Mutating a minibinder against the splicing factor CEF1

One leucine stands out in this site on the pre-mRNA-splicing factor CEF1. It lies near the end of the target chain, where the starting design, a helical minibinder of 82 residues, gathers side chains around it. All structures and outcomes here are a model's predictions, and none has been tested by experiment.

The target sequence: MRVDNVVQNTEDEVLKAAIAKYGKNQWARISSLLVRKTPKQCKARWYEWLDPSIKKTEWSKTEDEKLLHLAKLMPTQWRTIAPIVGRTATQCLERYQKLLDEAEAKENEELGLAGPGDEAGPSADDVRRLRPGGDRP

The starting binder: SDLVERLARSPRAFNAFNKYLQRVAKEAIESGDDESPDAQAVFRLLQGYAEALRPGGAAARLEFARRNPETVQRFLERFLRQ

The two are predicted to dock like this:
Amino acid sequence: MRVDNVVQNTEDEVLKAAIAKYGKNQWARISSLLVRKTPKQCKARWYEWLDPSIKKTEWSKTEDEKLLHLAKLMPTQWRTIAPIVGRTATQCLERYQKLLDEAEAKENEELGLAGPGDEAGPSADDVRRLRPGGDRP
Amino acid sequence: SDLVERLARSPRAFNAFNKYLQRVAKEAIESGDDESPDAQAVFRLLQGYAEALRPGGAAARLEFARRNPETVQRFLERFLRQ
């Protein structure tokens, strides 16, 4: 019933509570309350996603166009791009990849590629088939 | 580089590898390791992949593979070890 209101990552809720209790300067102690995060990962998660000051509104068309433009001008420089767009580095990377995935899907449809016809998407098995044992002496 | 050439000729394998690179890139930022040489190499591969796709399918995959063969090989082998 209340699934719609549950945060998708319960580890994030533990992390937020720990930060509220211990502050932003005790990452080793905070990480000890989590199963799968190191202190460095906890710090990065906070500053890239969980900090309440992070802009979380939907991406506007203007922001998308700026992101795509900056990614061409400053390839790989996500920490430089982020403040110019007004988003975190993680947000910029994830949005950029999403926009590229959508463009790729549209291009595949226009070229008539039969991606959706095989119910299973690409997987590691497709890559494993490339191993030398599969090609020839 | 033989593995890399075969990757370029397989659209399904190429897409799977791209999804793997996206996952590695995201994890690097979330881990605070995004300035490392490995993370930067992955970012460059993803950027080159995106630019190569705009001209079209098979030619783009071949150009991608030939541009960065050692880097592609390294991460492809790493992917296969998982």

That leucine is the target's Leu130, and with Val127 it forms a nonpolar patch for the binder's first, second and fifth helices. The second and third helices also reach another surface, around the target's Thr76, Trp78 and Leu93 through Glu104. Each round mutates the best design so far, called the parent, and is judged against it.

Round 1 makes Arg44→Lys in the binder's third helix, where the arginine rests against the target's Thr76. Predicted binding is essentially unchanged, so the parent stays. Lysine only grazes Thr76, and the binder's Arg12, Ala13 and Asn15 each give up a contact, apparently at little cost.

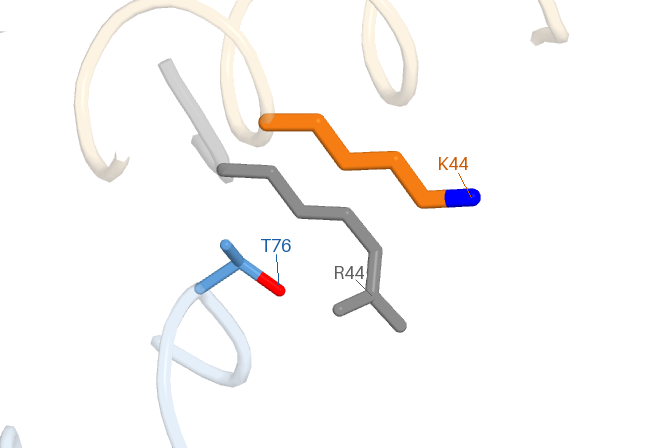
Arg44→Lys beside Thr76, with the old side chain in gray, the new one in orange and target residues in blue. Dashes in these pictures mark polar contacts in a single prediction; the text counts only contacts that most of the models share.

In round 2, Ala25→Gly removes a second-helix methyl group that sits against the target's Leu93. Predicted affinity rises, and this becomes the parent. Glycine hardly reaches Leu93 and usually destabilizes helices, so the contacts do not explain the gain. Perhaps the helix settles more easily with nothing protruding here.

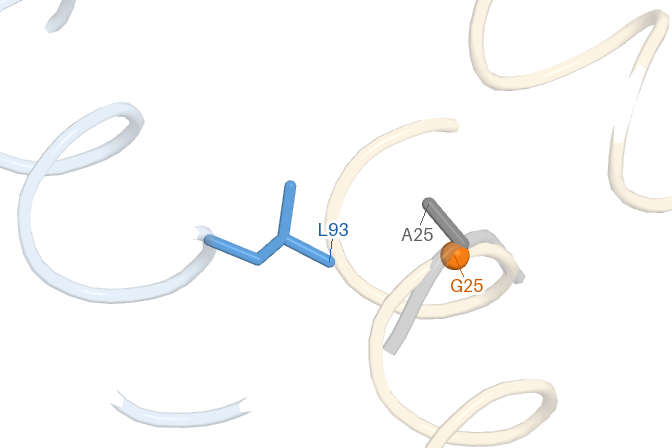
Ala25→Gly next to the target's Leu93.

Round 3 combines Arg6→Glu + Tyr20→Arg + Gln47→Phe. Arg6, in the first helix, lies against the target's Leu130 and hydrogen-bonds to its backbone. Tyr20 has no consistent target contact, and Gln47, in the third helix, meets the target's Pro75 and Tyr96. The variant is inferior by the score and is dropped. The model cannot place it reliably, and this round alone cannot assign blame.

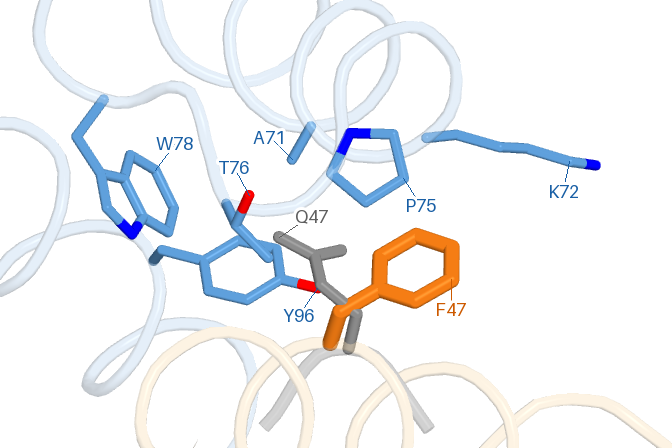
Gln47→Phe with the target's Pro75, Thr76, Trp78 and Tyr96.

Round 4 tries Asp34→Pro in the loop after the second helix, where the aspartate forms a salt bridge with the target's Arg79. Computed binding goes down sharply, and the parent is kept. No trustworthy pose emerges. Proline removes the charge and restricts the backbone, and either could upset this loop.

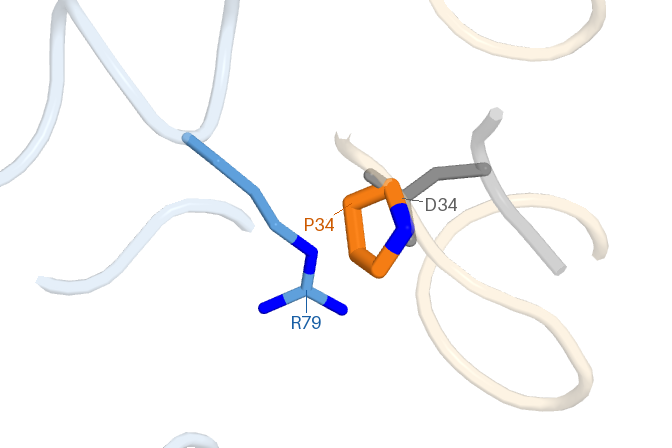
Asp34→Pro near the target's Arg79, with the variant overlaid on the parent's pose.

Round 5 takes Arg6→Glu alone, replacing the arginine that covers the target's Leu130 and bonds to its backbone. By the model, this design is less likely to bind, and it is discarded. Its placement is uncertain too. Glutamate is shorter and cannot donate a hydrogen bond to a backbone carbonyl, a plausible reason. This mutation could account for the loss in round 3, leaving its companions there unjudged.

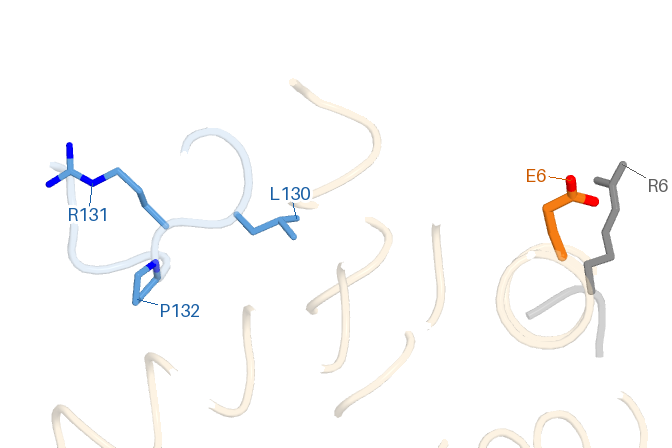
Arg6→Glu by the target's Leu130, Arg131 and Pro132.

Round 6 brings Leu80→Lys to the fifth helix, where leucine nestles against the target's Val127, Arg128 and Arg131. Predicted binding is reduced, so leucine stays. Lysine finds no lasting partner, the binder shifts, and its Leu3 and Arg6 lose hold of Leu130. A positive charge probably fits badly beside a valine and two arginines.

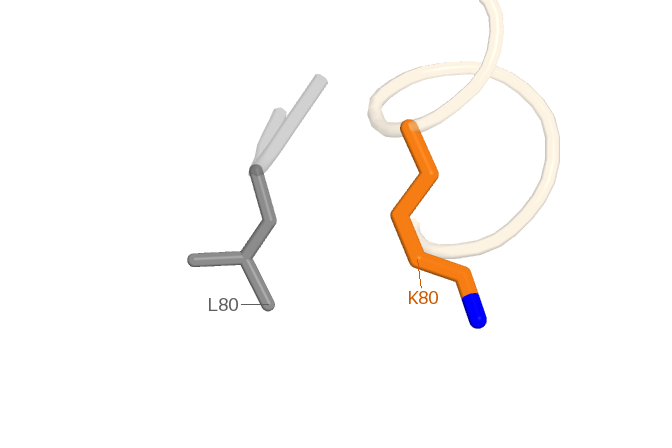
Leu80→Lys, with the parent overlaid on the variant's pose.

In round 7, Phe43→Arg replaces a third-helix ring that leans on the target's Thr76 and Trp78. Predicted affinity falls, and the mutation is set aside. Arginine still reaches Thr76 but loses Trp78, suggesting that the tryptophan is better served by an aromatic neighbor than by a flexible, charged one.

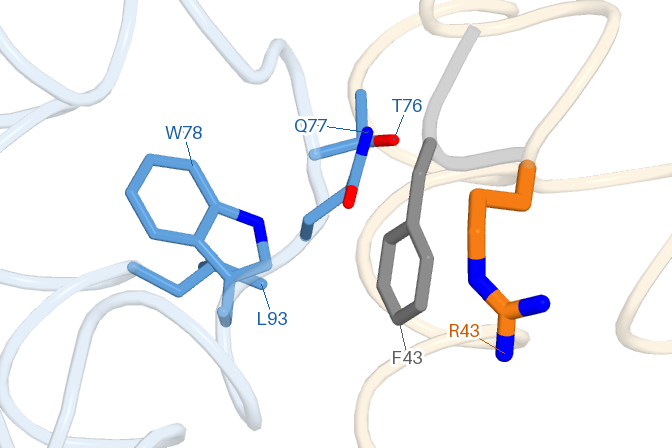
Phe43→Arg among the target's Thr76, Gln77, Trp78 and Leu93.

Round 8 changes the second helix with Arg12→Met + Gly25→Phe + Lys26→His. Arg12 pairs with the target's Asp126 and bonds to the Gly121 backbone, Gly25 skims Leu93, and Lys26 touches Thr90 and pairs with Glu94. The result is far inferior by the score and goes no further. With no dependable pose, lost charge pairing and crowding at position 25 both remain possible causes.

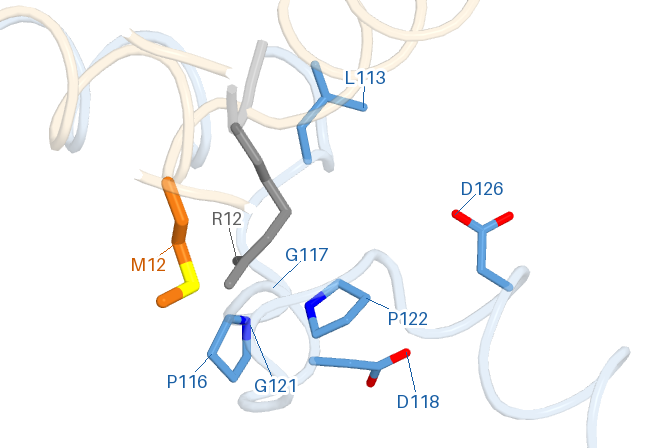
Arg12→Met with the target's Asp118, Gly121, Pro122 and Asp126.

Round 9 makes Ala13→Tyr, at a second-helix position tucked against the target's Asp126, Val127 and Leu130. Computed binding goes down, so alanine remains. Tyrosine adds a hydrogen bond to the Asp126 backbone but gives up Val127, while the binder's Leu7, Asn15 and Ala16 lose contacts. The large ring seems to prop apart a close fit.

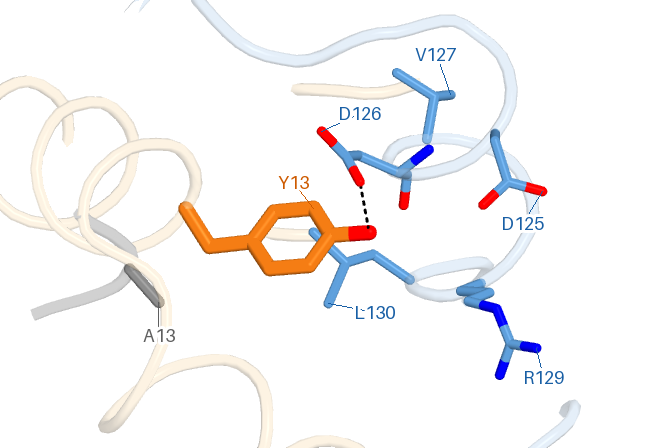
Ala13→Tyr against the target's Asp126, Val127 and Leu130.

Round 10 tests Ser10→Ile + Glu30→Lys + Arg54→Tyr. Ser10, in a loop, brushes the target's Leu130, the second helix's Glu30 rests on Thr90, and Arg54, in another loop, has no regular partner. The model finds this variant much less likely to bind, and the parent stands. It has no reliable placement, and the modest original contacts do not explain so large a loss.

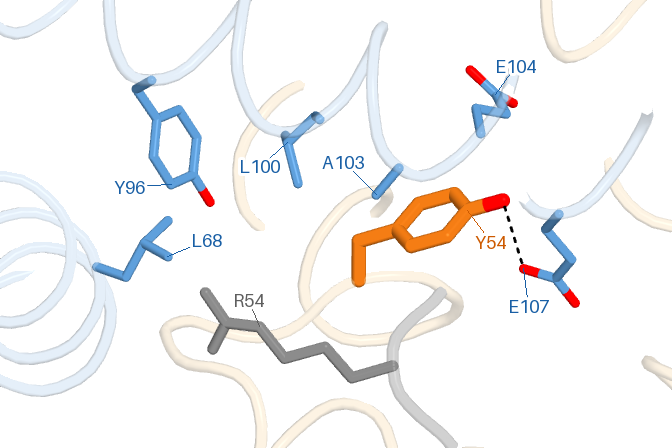
Arg54→Tyr near the target's Tyr96, Leu100, Glu104 and Glu107.

In round 11 the mutation is Leu53→Arg, at a third-helix leucine that only just reaches the target's Glu104. Predicted binding is improved, making this the new parent. Arginine lies along Leu100 and Glu104, hydrogen-bonds to Gln97 and forms a salt bridge with Asp101. Elsewhere the binder's Arg12 pairs with Asp118 and its Pro55 meets Glu107. A long side chain with a positive tip likely suits this stretch, where a leucine sits among acids.

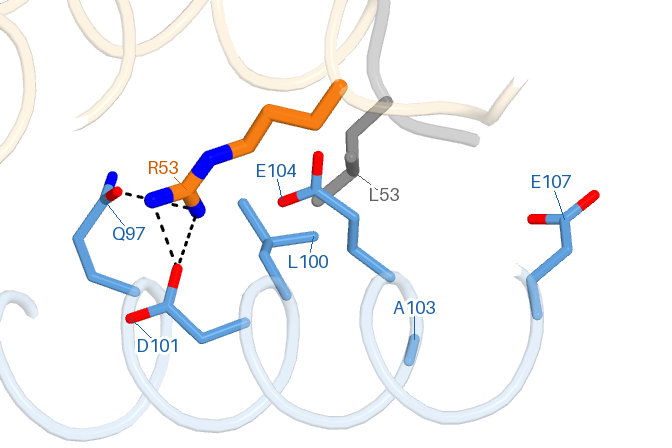
Leu53→Arg alongside the target's Gln97, Leu100, Asp101 and Glu104.

Round 12 swaps Leu76→Ile in the fifth helix, at the fringe of the target's Val127. Predicted affinity holds about level, and the parent is retained. Isoleucine makes equally light contact, and the binder's Ala50 picks up Tyr96 without evident benefit. Either branched side chain seems acceptable.

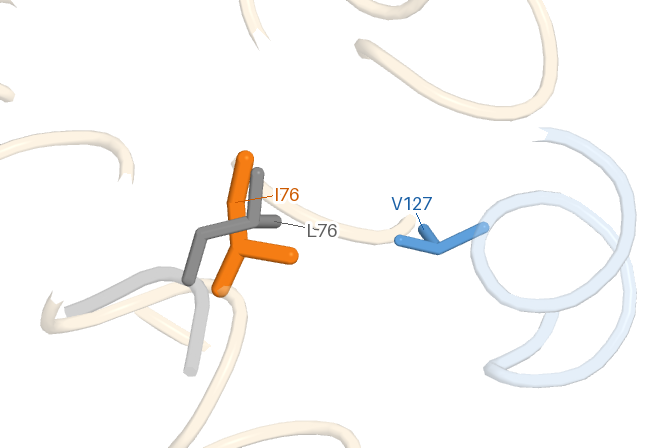
Leu76→Ile near the target's Val127.

Round 13 makes Arg53→Thr, replacing the arginine that spans the target's Gln97, Leu100, Asp101 and Glu104. Predicted binding is greatly reduced, so arginine stays. Threonine holds no steady contact and the binder moves. Its Leu46 now meets Gln97, but Gln22 loses its hydrogen bond there and Pro55 leaves Glu107. Like leucine, threonine probably lacks the reach and charge for this spot.

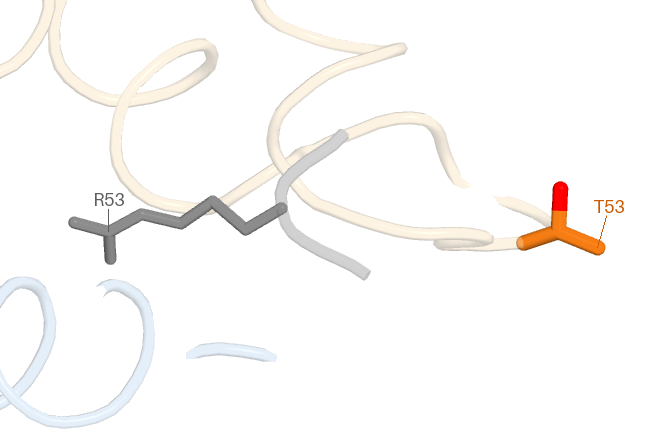
Arg53→Thr, with the parent overlaid on the variant's pose.

Round 14 tries Arg44→Leu, where the arginine now only grazes the target's Thr76. The score is about the same, and the parent carries on. Leucine sits more fully against Thr76, while the binder's Arg54 comes near the like-charged Lys72. Together with round 1, this suggests a tolerant position.

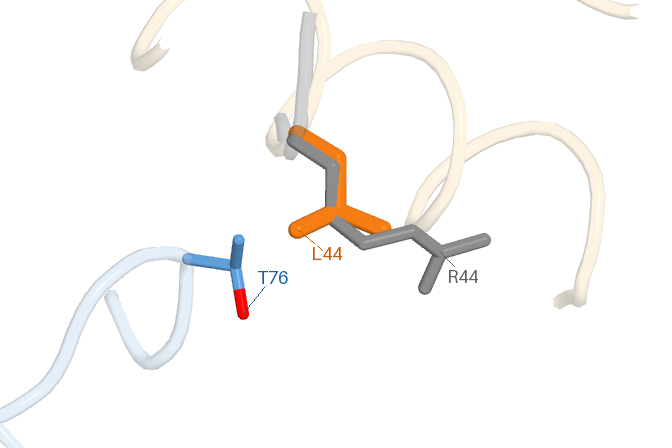
Arg44→Leu beside the target's Thr76.

Round 15 shortens side chains with Glu30→Ala + Phe43→Val + Arg53→Ala. Glu30 lightly touches the target's Ala44 and Thr90, Phe43 lies on Thr76 and Trp78, and Arg53 extends from Gln97 to Glu104. Predicted affinity falls steeply, and the variant is dropped. The model settles on no convincing pose. Earlier single mutations make positions 43 and 53 the suspects, though their shares cannot be separated.

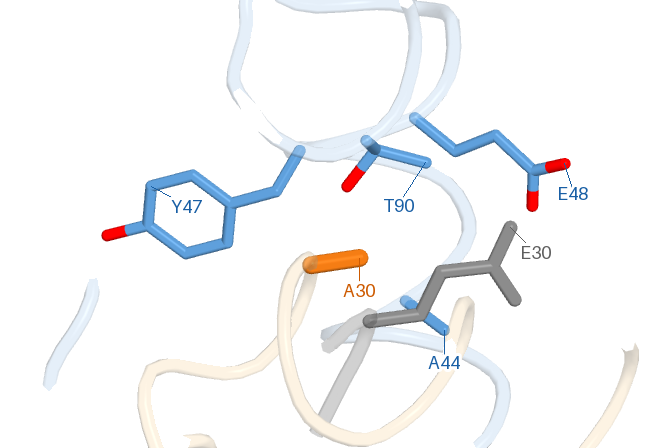
Glu30→Ala with the target's Ala44, Tyr47, Glu48 and Thr90.

Round 16 adds a hydroxyl with Phe17→Tyr, on a second-helix ring in slight contact with the target's Val127. The variant is less likely to bind, by the model, and is not kept. Tyrosine has no stable target contact, and the binder's Ala13 comes away from Asp126, Val127 and Leu130. The polar group may disturb the packing that positions this helix.

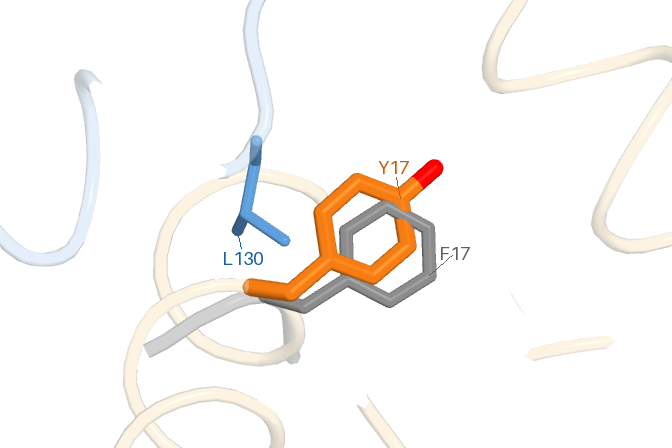
Phe17→Tyr near the target's Leu130.

Round 17 joins Asn18→Ser + Gln22→Phe + Ala58→Glu. In the second helix, Asn18 brushes the target's Gln97 and Gln22 hydrogen-bonds to it, while the fourth helix's Ala58 has no target partner. Computed binding goes up, and all three mutations enter the parent. Phe22 spreads over Leu93, Tyr96 and Gln97, and the binder's Tyr49 gains Leu100, although Arg12, Lys26 and Arg53 lose their salt bridges to Asp118, Glu94 and Asp101. Ser18 and Glu58 make no steady contact, so broader nonpolar packing is a plausible cause, but no variant isolates Phe22.

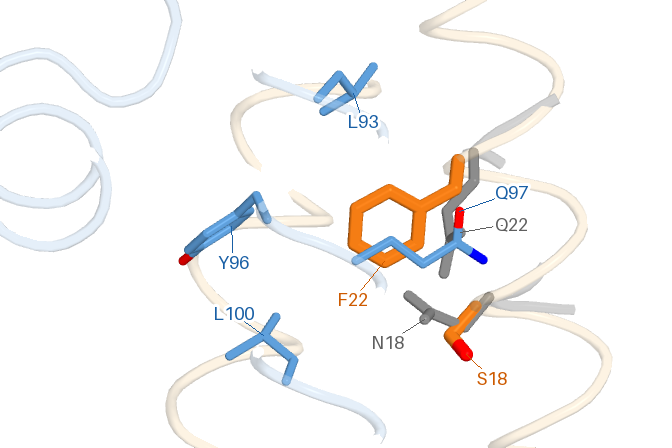
Gln22→Phe + Asn18→Ser with the target's Leu93, Tyr96, Gln97 and Leu100.

Round 18 reverses a loop charge with Glu35→Arg. The glutamate paired with the target's Arg79 in the starting design but has no consistent partner now. Predicted binding is unchanged, and the parent remains. The new arginine sits near Arg79, where flexibility and solvent may soften the repulsion.

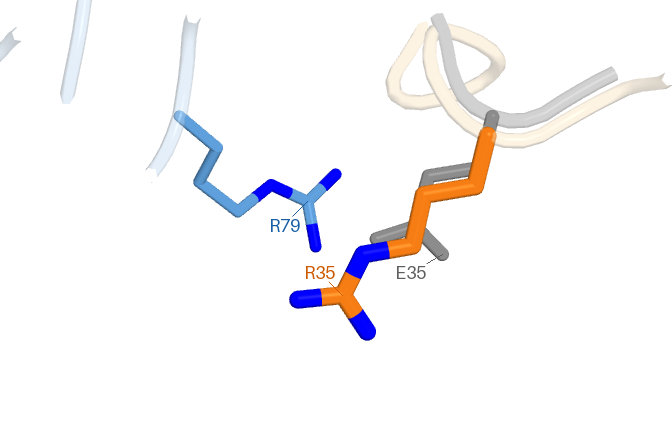
Glu35→Arg near the target's Arg79.

The best design is the one from round 17, carrying Asn18→Ser + Gln22→Phe + Ala25→Gly + Leu53→Arg + Ala58→Glu. It is far superior to the start by the score, and the model is confident in its interface.

Its sequence: SDLVERLARSPRAFNAFSKYLFRVGKEAIESGDDESPDAQAVFRLLQGYAEARRPGGEAARLEFARRNPETVQRFLERFLRQ

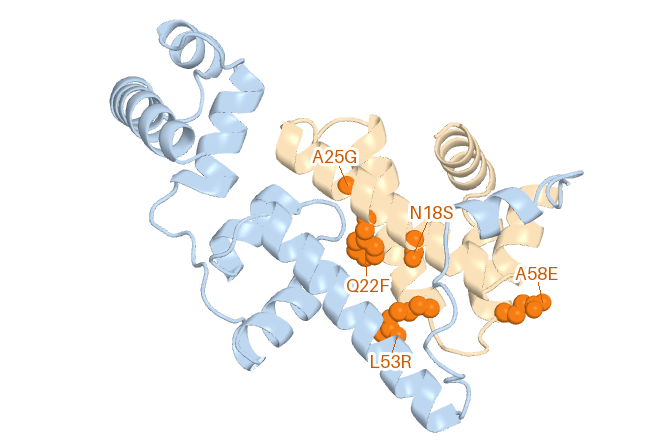
The final complex, with the target in pale blue, the binder in pale orange and side chains that differ from the start as orange spheres.

The predictions favor a close fit around the target's Val127 and Leu130. On the binder, that means a small Ala13, a nonpolar Leu80, phenylalanine rather than tyrosine at 17, and Arg6 bonding to the Leu130 backbone. Arg12 pairs with the target's Asp126 nearby, though it was never changed alone.

On the other surface, the model prefers an aromatic Phe43 against the target's Trp78, glycine at 25 beside Leu93, and a long, positive Arg53 over Leu100, near the target's acids. Phe22 across Leu93 and Tyr96 looks helpful, with its credit shared. Binder positions 35, 44 and 76 accept the substitutions tried. The changes to avoid, by these predictions, are glutamate at 6, bulk at 13, proline at 34, positive charge at 43 or 80, and a short side chain at 53.